The target is a nucleotidyltransferase domain-containing protein from a Clostridiales bacterium, possibly a single domain of it. The binder is a nanobody.

Target sequence: MMQCSCAKLLLEGGTCMPTVEAIRDAVNSLKSAYALRKVDIFGSYAEGRATPQSDLDLLVEFEKTGVSLIRLNALKYALEDALGLPVDIVHAPLPADSMIRPEKVVRVL

Starting nanobody: DVQLQESGGGLVQAGGSLRLSCAASGSTSSIFTMGWWRQAPGKEREFVARINFRGRIRLADSVKGRFTISIDSAENTLALQMNRLKPEDTAVYYCFAGNGLVYWGQGTQVTVSS

Structure prediction before any mutation:
Amino acid sequence: MMQCSCAKLLLEGGTCMPTVEAIRDAVNSLKSAYALRKVDIFGSYAEGRATPQSDLDLLVEFEKTGVSLIRLNALKYALEDALGLPVDIVHAPLPADSMIRPEKVVRVL
Amino acid sequence: DVQLQESGGGLVQAGGSLRLSCAASGSTSSIFTMGWWRQAPGKEREFVARINFRGRIRLADSVKGRFTISIDSAENTLALQMNRLKPEDTAVYYCFAGNGLVYWGQGTQVTVSS
């Protein structure tokens, strides 16, 4: 039986971070509404060094081009409602001259 | 599955207060966050407040200083204390919970008369 609930979250502070499975669930539940093609975790969550204060970093590729900033923000907030942590979305594929060079990714979609 | 039940809505005069509650049942052991959204007639849903697994609180700018979100661990309920209510706060208030998936309550009506 899982030991993390909203009441326990407040009392215990940070011992029940979202798992990769919870992140995968959130992403997959939003796939159709946001036309998601590929989603990778990168940064501290991918590298196994995330703390309760860590942001979730995602590389997101959409099925269609020209995704608006309004849609990107809506996706960010939907993921935050599902997971309870700040989410940073980077639009993939990365440009060839991108300063973002993830060494490790975890595919969730 | 998580089931959410809101209560505490009603009619109140402008400047008054209400306290909404949201009881969670079912598979509650992995909830990472709970919160409130609201929807006024003919408008899109609007974020109100959220609290997460670290106790971090986020409030919409329109309610900051007037609304307080909290967890009652003894009753396993989420509360929204709404003070200095304005007619603009009139809406159906929906509780939500996130465990990777997002679950919604049925909504409770809040009506603020001038």

Numbering runs sequentially along each chain, without an antibody scheme. The site combines two helical stretches of the target, around A22–S29 and Y77–L83, with loops that include C16–P18, P52 and G84–P86. It offers nonpolar patches beside the acidic pair E80 and D81. All structures and binding effects here are computed predictions, with no experimental measurement behind them. Each round is compared with the baseline, the best design so far.

## Round 1: positions 32, 53 and 54

With F32→D, F53→Y and R54→I, the nanobody ranks far worse. In the baseline, F32 of CDR1 rests on target P18, A22 and L83. In CDR2, F53 lies among target C16–P18, P52, G84 and L85, and R54 touches target P52. The variant cannot be placed reliably. A charged aspartate plausibly suits the nonpolar patch poorly, but the three effects are inseparable.

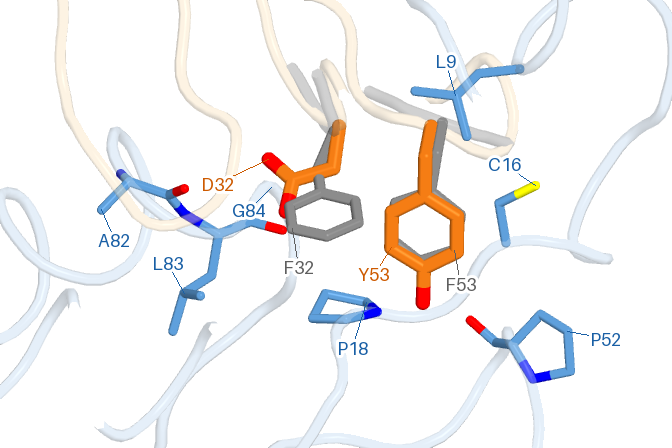
F53→Y and F32→D overlaid on the earlier pose near target C16, P18 and L83, with old side chains gray, new ones orange and target residues blue. These views use one predicted model apiece and draw its polar contacts as dashes; the discussion ignores those that don't recur across predictions.

## Round 2: positions 53, 54 and 101

Predicted affinity is far lower for F53→M, R54→K and L101→I. Methionine replaces a rigid ring with a flexible chain, lysine keeps the charge beside target P52, and isoleucine reshapes a CDR3 residue that leans on target D25. No dependable binding geometry emerges, so preserving hydrophobicity and charge appears insufficient here.

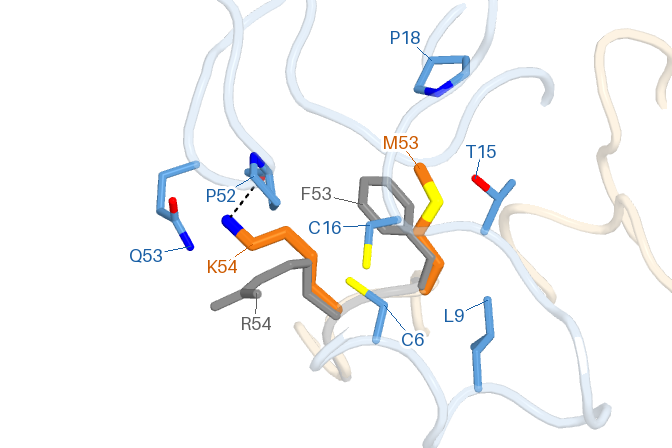
F53→M and R54→K near target C16, P18, P52 and Q53.

## Round 3: positions 30 and 32

S30→R and F32→Y, both in CDR1, come out ahead in the prediction. Y32 keeps the ring's contacts with target P18, A22 and L83 and adds M17. S30 only grazed target C4, and R30 finds no lasting partner. Tyrosine is the likelier contributor, although it is not tested alone. Both substitutions enter the baseline.

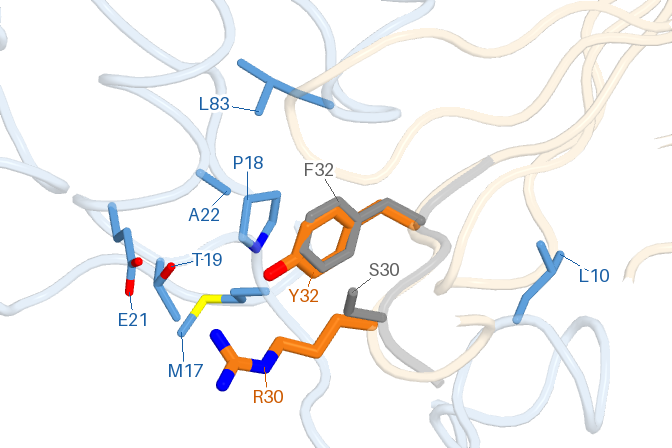
F32→Y and S30→R with target M17, P18, A22 and L83.

## Round 4: positions 28 and 101

The pair T28→I and L101→P is expected to hurt. In CDR1, T28 brushed target L9, while I28 makes no persistent contact. P101 still meets target D25, but neighboring G100 loses its backbone hydrogen bond to target A26. Proline's constrained backbone may distort CDR3. The nanobody's Y32 and R54 also lose target M17 and Q53, respectively.

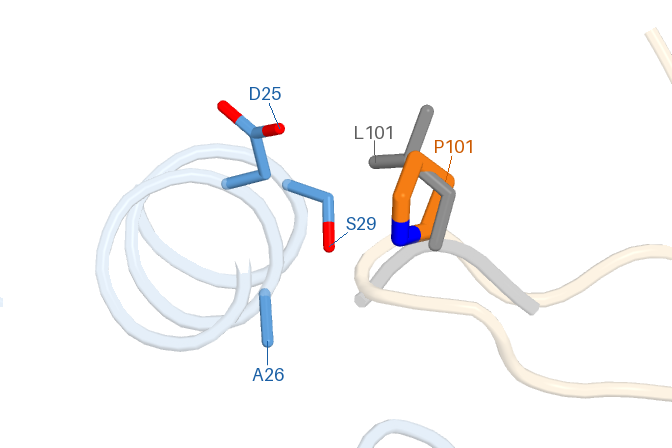
L101→P beside target D25, A26 and S29.

## Round 5: positions 31, 52 and 53

Combining I31→T, N52→G and F53→Y is computed to be strongly unfavorable. I31 of CDR1 lightly touched target L9 and L10, N52 of CDR2 hydrogen-bonded to the backbone of target G84, and F53 sat against target C16–P18 and L85. The variant's placement is uncertain. Glycine cannot make that side-chain bond and may loosen the loop just as its ring becomes more polar.

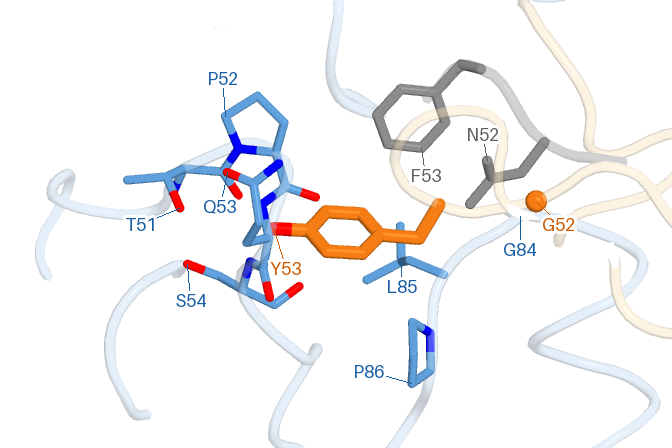
F53→Y and N52→G overlaid on the earlier pose near target P52 and G84–P86.

## Round 6: positions 53 and 101

F53→Y with L101→V falls far behind in the prediction. Y53 retains target C16–P18 but loses L85, and the shorter V101 no longer holds target D25. The nanobody also loses Y32's contact with target M17 and N99's backbone bond to target A82. The added hydroxyl may fit poorly, though the weakened CDR3 contacts could matter as much.

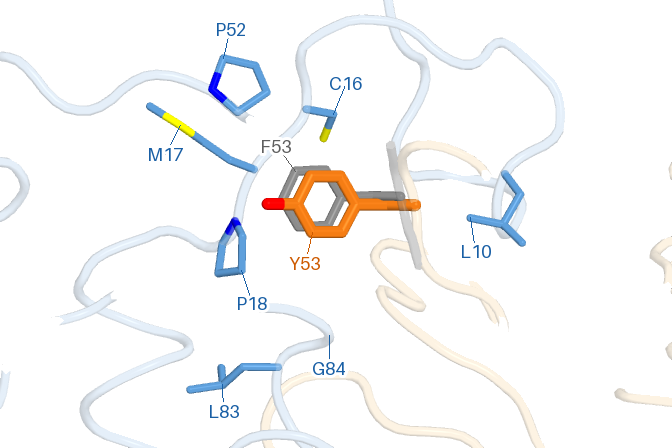
F53→Y among target C16, M17, P18 and P52.

## Round 7: positions 28 and 54

After T28→Q and R54→W, predicted affinity is much lower. Q28 has no stable partner. R54 touched target P52 and Q53 and hydrogen-bonded to the P52 backbone, whereas W54 spreads over T15–M17 and P52 without that bond. F53 gains target C6 but loses P18 and L85, and Y32 loses target M17. Tryptophan seems to compete with the rings already there.

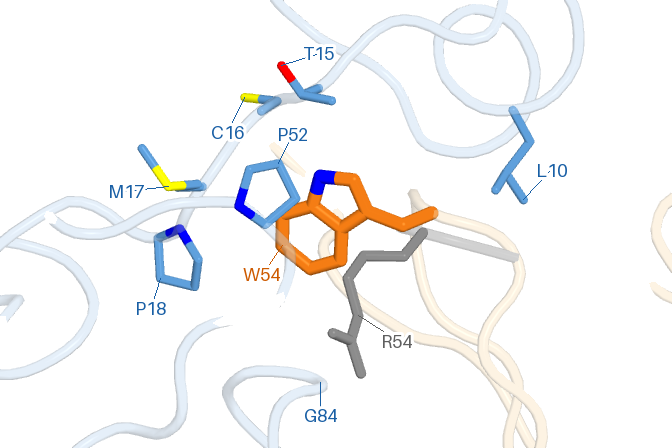
R54→W against target T15, C16, M17 and P52.

## Round 8: positions 32 and 33

The variant carrying Y32→F and T33→N ranks worse. F32 touches the same target residues as Y32. N33, also in CDR1, keeps threonine's contacts with target D81 and G84 and adds hydrogen bonds to the E80 and D81 backbone. The contacts do not explain the decline, a reminder that extra hydrogen bonds need not improve a prediction.

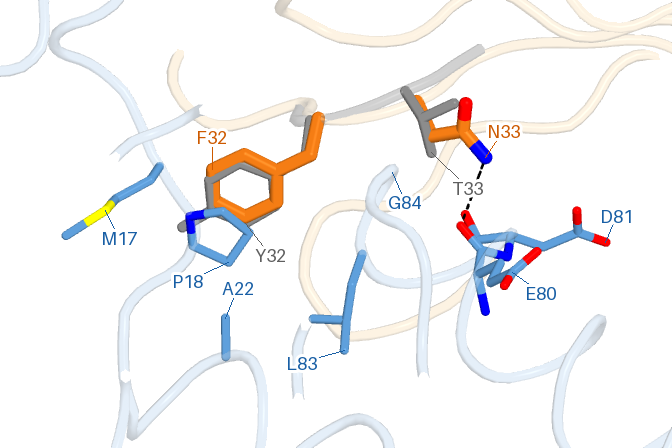
Y32→F and T33→N near target P18, A22, E80, D81 and G84.

## Round 9: positions 54 and 96

Predicted affinity is higher with R54→Q and F96→K. Q54 preserves the hydrogen bond to the target P52 backbone, with less surrounding contact than arginine. In CDR3, K96 touches target D81 as phenylalanine did and adds a salt bridge. The nanobody's R58 gains a salt bridge with target E80, while T33's contact and W37's hydrogen bond with target D81 disappear. Better charge pairing may outweigh those losses. Both substitutions carry forward.

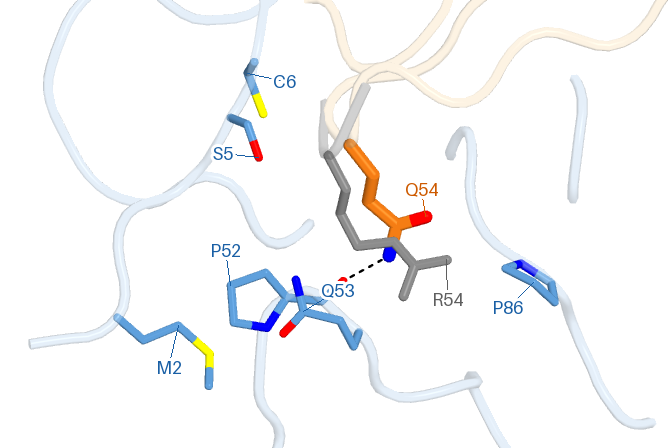
R54→Q near target P52 and Q53.

## Round 10: positions 28, 52 and 96

Together, T28→I, N52→Y and K96→F are computed to be favorable and form the new baseline. Y52 trades asparagine's bond to the target G84 backbone for one to E80, and its ring covers G84, L85 and P86. I28, like threonine, only skims the target, near K8 and L9.

F96 gives up the salt bridge, but T33 and W37 regain their interactions with target D81, and W37 also meets target Y77. Q54 loses its backbone bond. Tyrosine's broader coverage is a plausible source of the gain, and lysine at 96 appears dispensable in this setting.

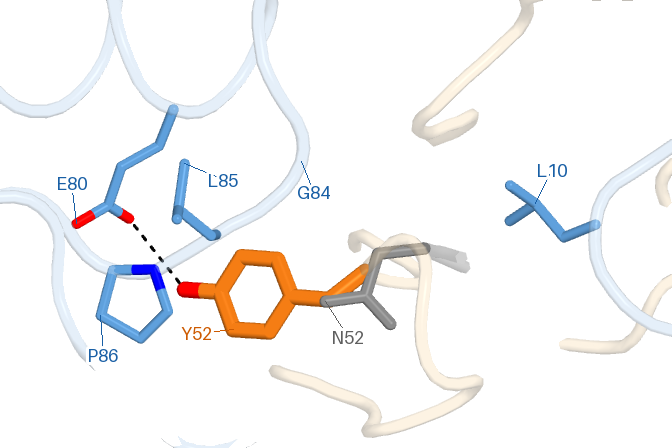
N52→Y with target E80, G84, L85 and P86.

## Round 11: positions 32 and 33

Y32→W plus T33→N is expected to hurt greatly. Y32 lay against target C16–P18, A22 and L83, and T33 against D81 and G84. The variant has no trustworthy pose. Tryptophan may be too large for this patch, but asparagine at 33 also featured in the round 8 decline and may share responsibility.

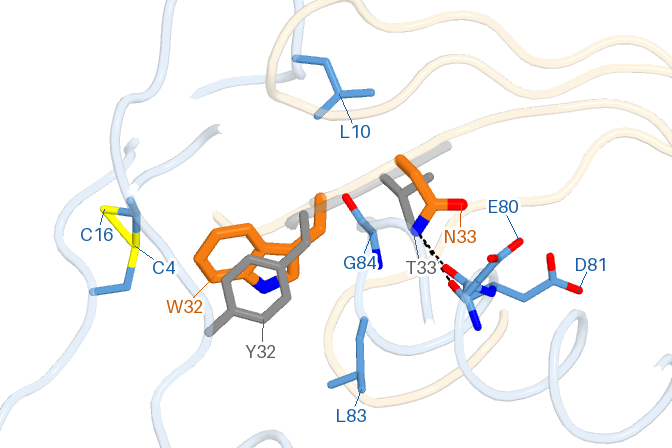
Y32→W and T33→N near target C16, D81, L83 and G84.

## Round 12: positions 31, 98 and 101

The prediction puts I31→L, G98→L and L101→I far behind. I31 grazed target L10, L101 met D25, and G98 of CDR3 sat just within reach of D81 and A82. Where the variant would bind is unresolved. A leucine in place of glycine could crowd the target helix or alter the loop's shape.

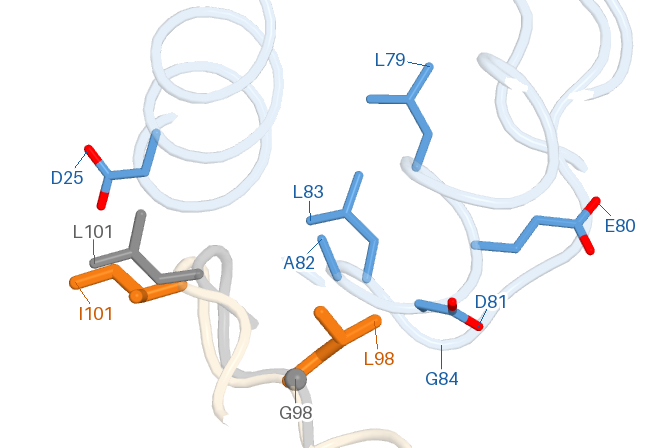
L101→I and G98→L overlaid on the earlier pose near target D25, D81 and A82.

## Round 13: positions 56 and 98

Introducing R56→F and G98→D gives a far worse ranking. R56 of CDR2 had only a glancing contact with target P86, and the variant is not placed with confidence. Aspartate would bring negative charge near target D81. Since leucine at 98 also accompanied a large decline, a lack of room may be the common cause.

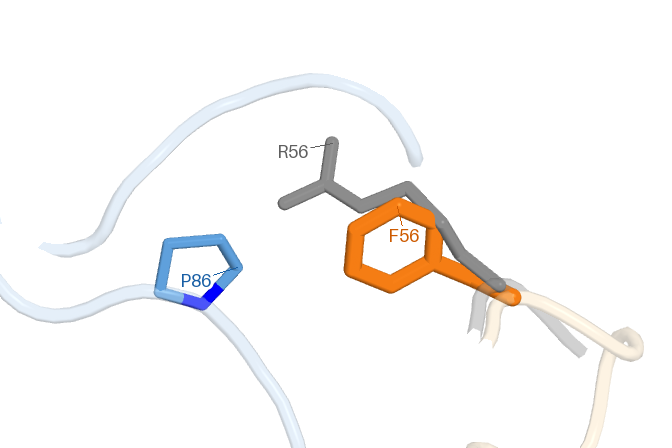
R56→F overlaid on the earlier pose beside target P86.

## Round 14: positions 28, 52 and 53

For I28→R, Y52→I and F53→Y, predicted affinity is far lower. R28 loses even the faint contact with target K8 and L9. I52 keeps only target G84, giving up L85, P86 and the E80 hydrogen bond. F53 spanned target T15–P18, P52 and L85 and made a backbone bond with G84, while Y53 only touches and hydrogen-bonds to P52. The nanobody shifts, and framework W37 and F47 leave target Y77, suggesting that the two CDR2 rings help set its orientation.

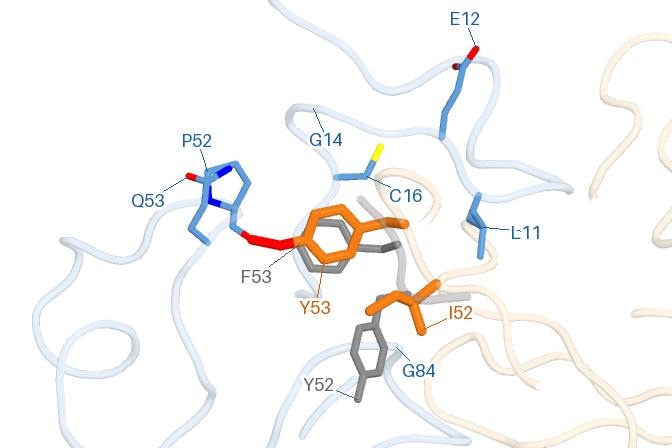
F53→Y and Y52→I near target C16, P52, Q53 and G84.

## Round 15: positions 30 and 58

R30→S with R58→F ranks better. In CDR2, R58 formed a salt bridge with target E80 and a hydrogen bond with Y77, but also lay near positively charged K76. F58 keeps only the contact with Y77, so relief of repulsion and an aromatic pairing may compensate for the lost bonds. Position 30 stays peripheral, grazing target K8 instead of T19.

Elsewhere, I28 gains target L10 and Y32 hydrogen-bonds to the target T19 backbone, while W37 loses some contact with target D81. Both substitutions join the baseline.

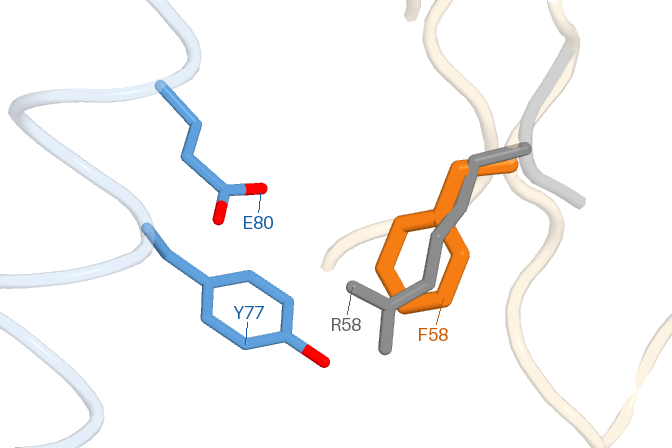
R58→F beside target Y77 and E80.

## Round 16: positions 31 and 53

The combination of I31→L and F53→N is computed to be very unfavorable. I31 rested on target L10, while L31 merely brushes L9 and L10. N53 abandons phenylalanine's whole patch and its backbone bond with target G84, touching only L10. W37 regains contact with target D81, but Y52 loses its bond to target E80 and L101 leaves target D25. A small polar side chain probably cannot replace the ring's nonpolar surface.

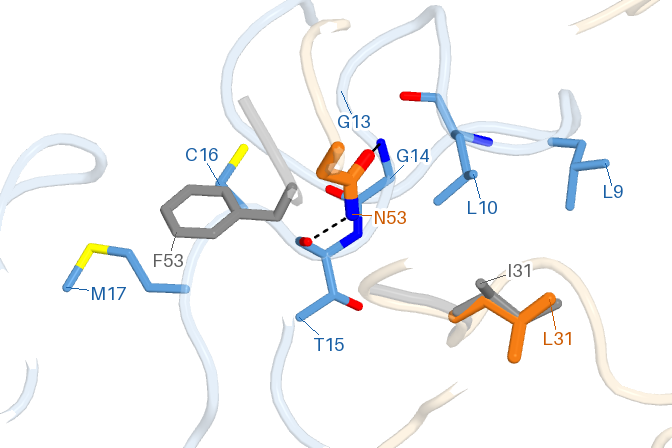
F53→N and I31→L near target L9, L10 and T15–M17.

## The resulting design

The best design comes from round 15. It ranks far better than the start and has a confidently predicted interface. It carries T28→I, F32→Y, N52→Y, R54→Q and R58→F, with positions 30 and 96 back at their original residues.

Final nanobody: DVQLQESGGGLVQAGGSLRLSCAASGSISSIYTMGWWRQAPGKEREFVARIYFQGRIFLADSVKGRFTISIDSAENTLALQMNRLKPEDTAVYYCFAGNGLVYWGQGTQVTVSS

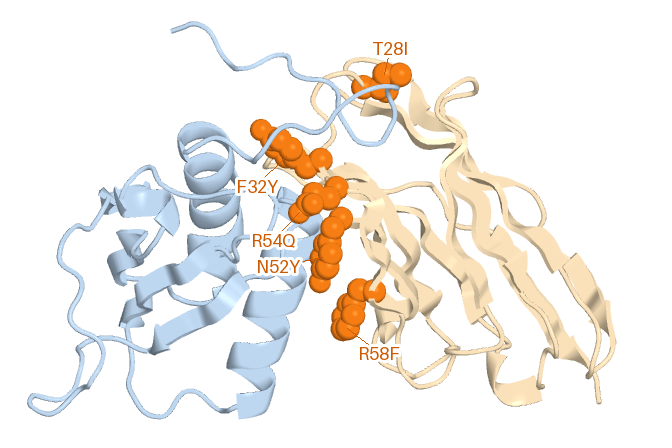
The final complex, with the target pale blue, the nanobody pale orange and side chains that differ from the start as orange spheres.

## What this target wants

Substitutions always came in groups, so preferences at single positions are inferences. The predictions favor an aromatic core on the nanobody: F53 against target T15–P18, P52 and L85, Y32 over P18, A22 and L83, and Y52 along G84–P86. The tyrosines also hydrogen-bond to the target T19 backbone and E80, respectively. Every variant replacing F53 ranks far worse, even those with tyrosine.

Around this core, the favored design sets W37, F47 and F58 against target Y77, and I28 and I31 against target L10. Its R50 pairs with target E80 and D81, and T33 and F96 also meet D81. In CDR3, N99 and G100 make backbone bonds to the target helices, with L101 beside target D25.

The predictions argue against aspartate or tryptophan at nanobody position 32, asparagine at 33, tryptophan at 54, and replacing G98 or L101. They favor nonpolar side chains that fit without crowding their neighbors, and positive charge placed near the target's acidic pair but clear of K76.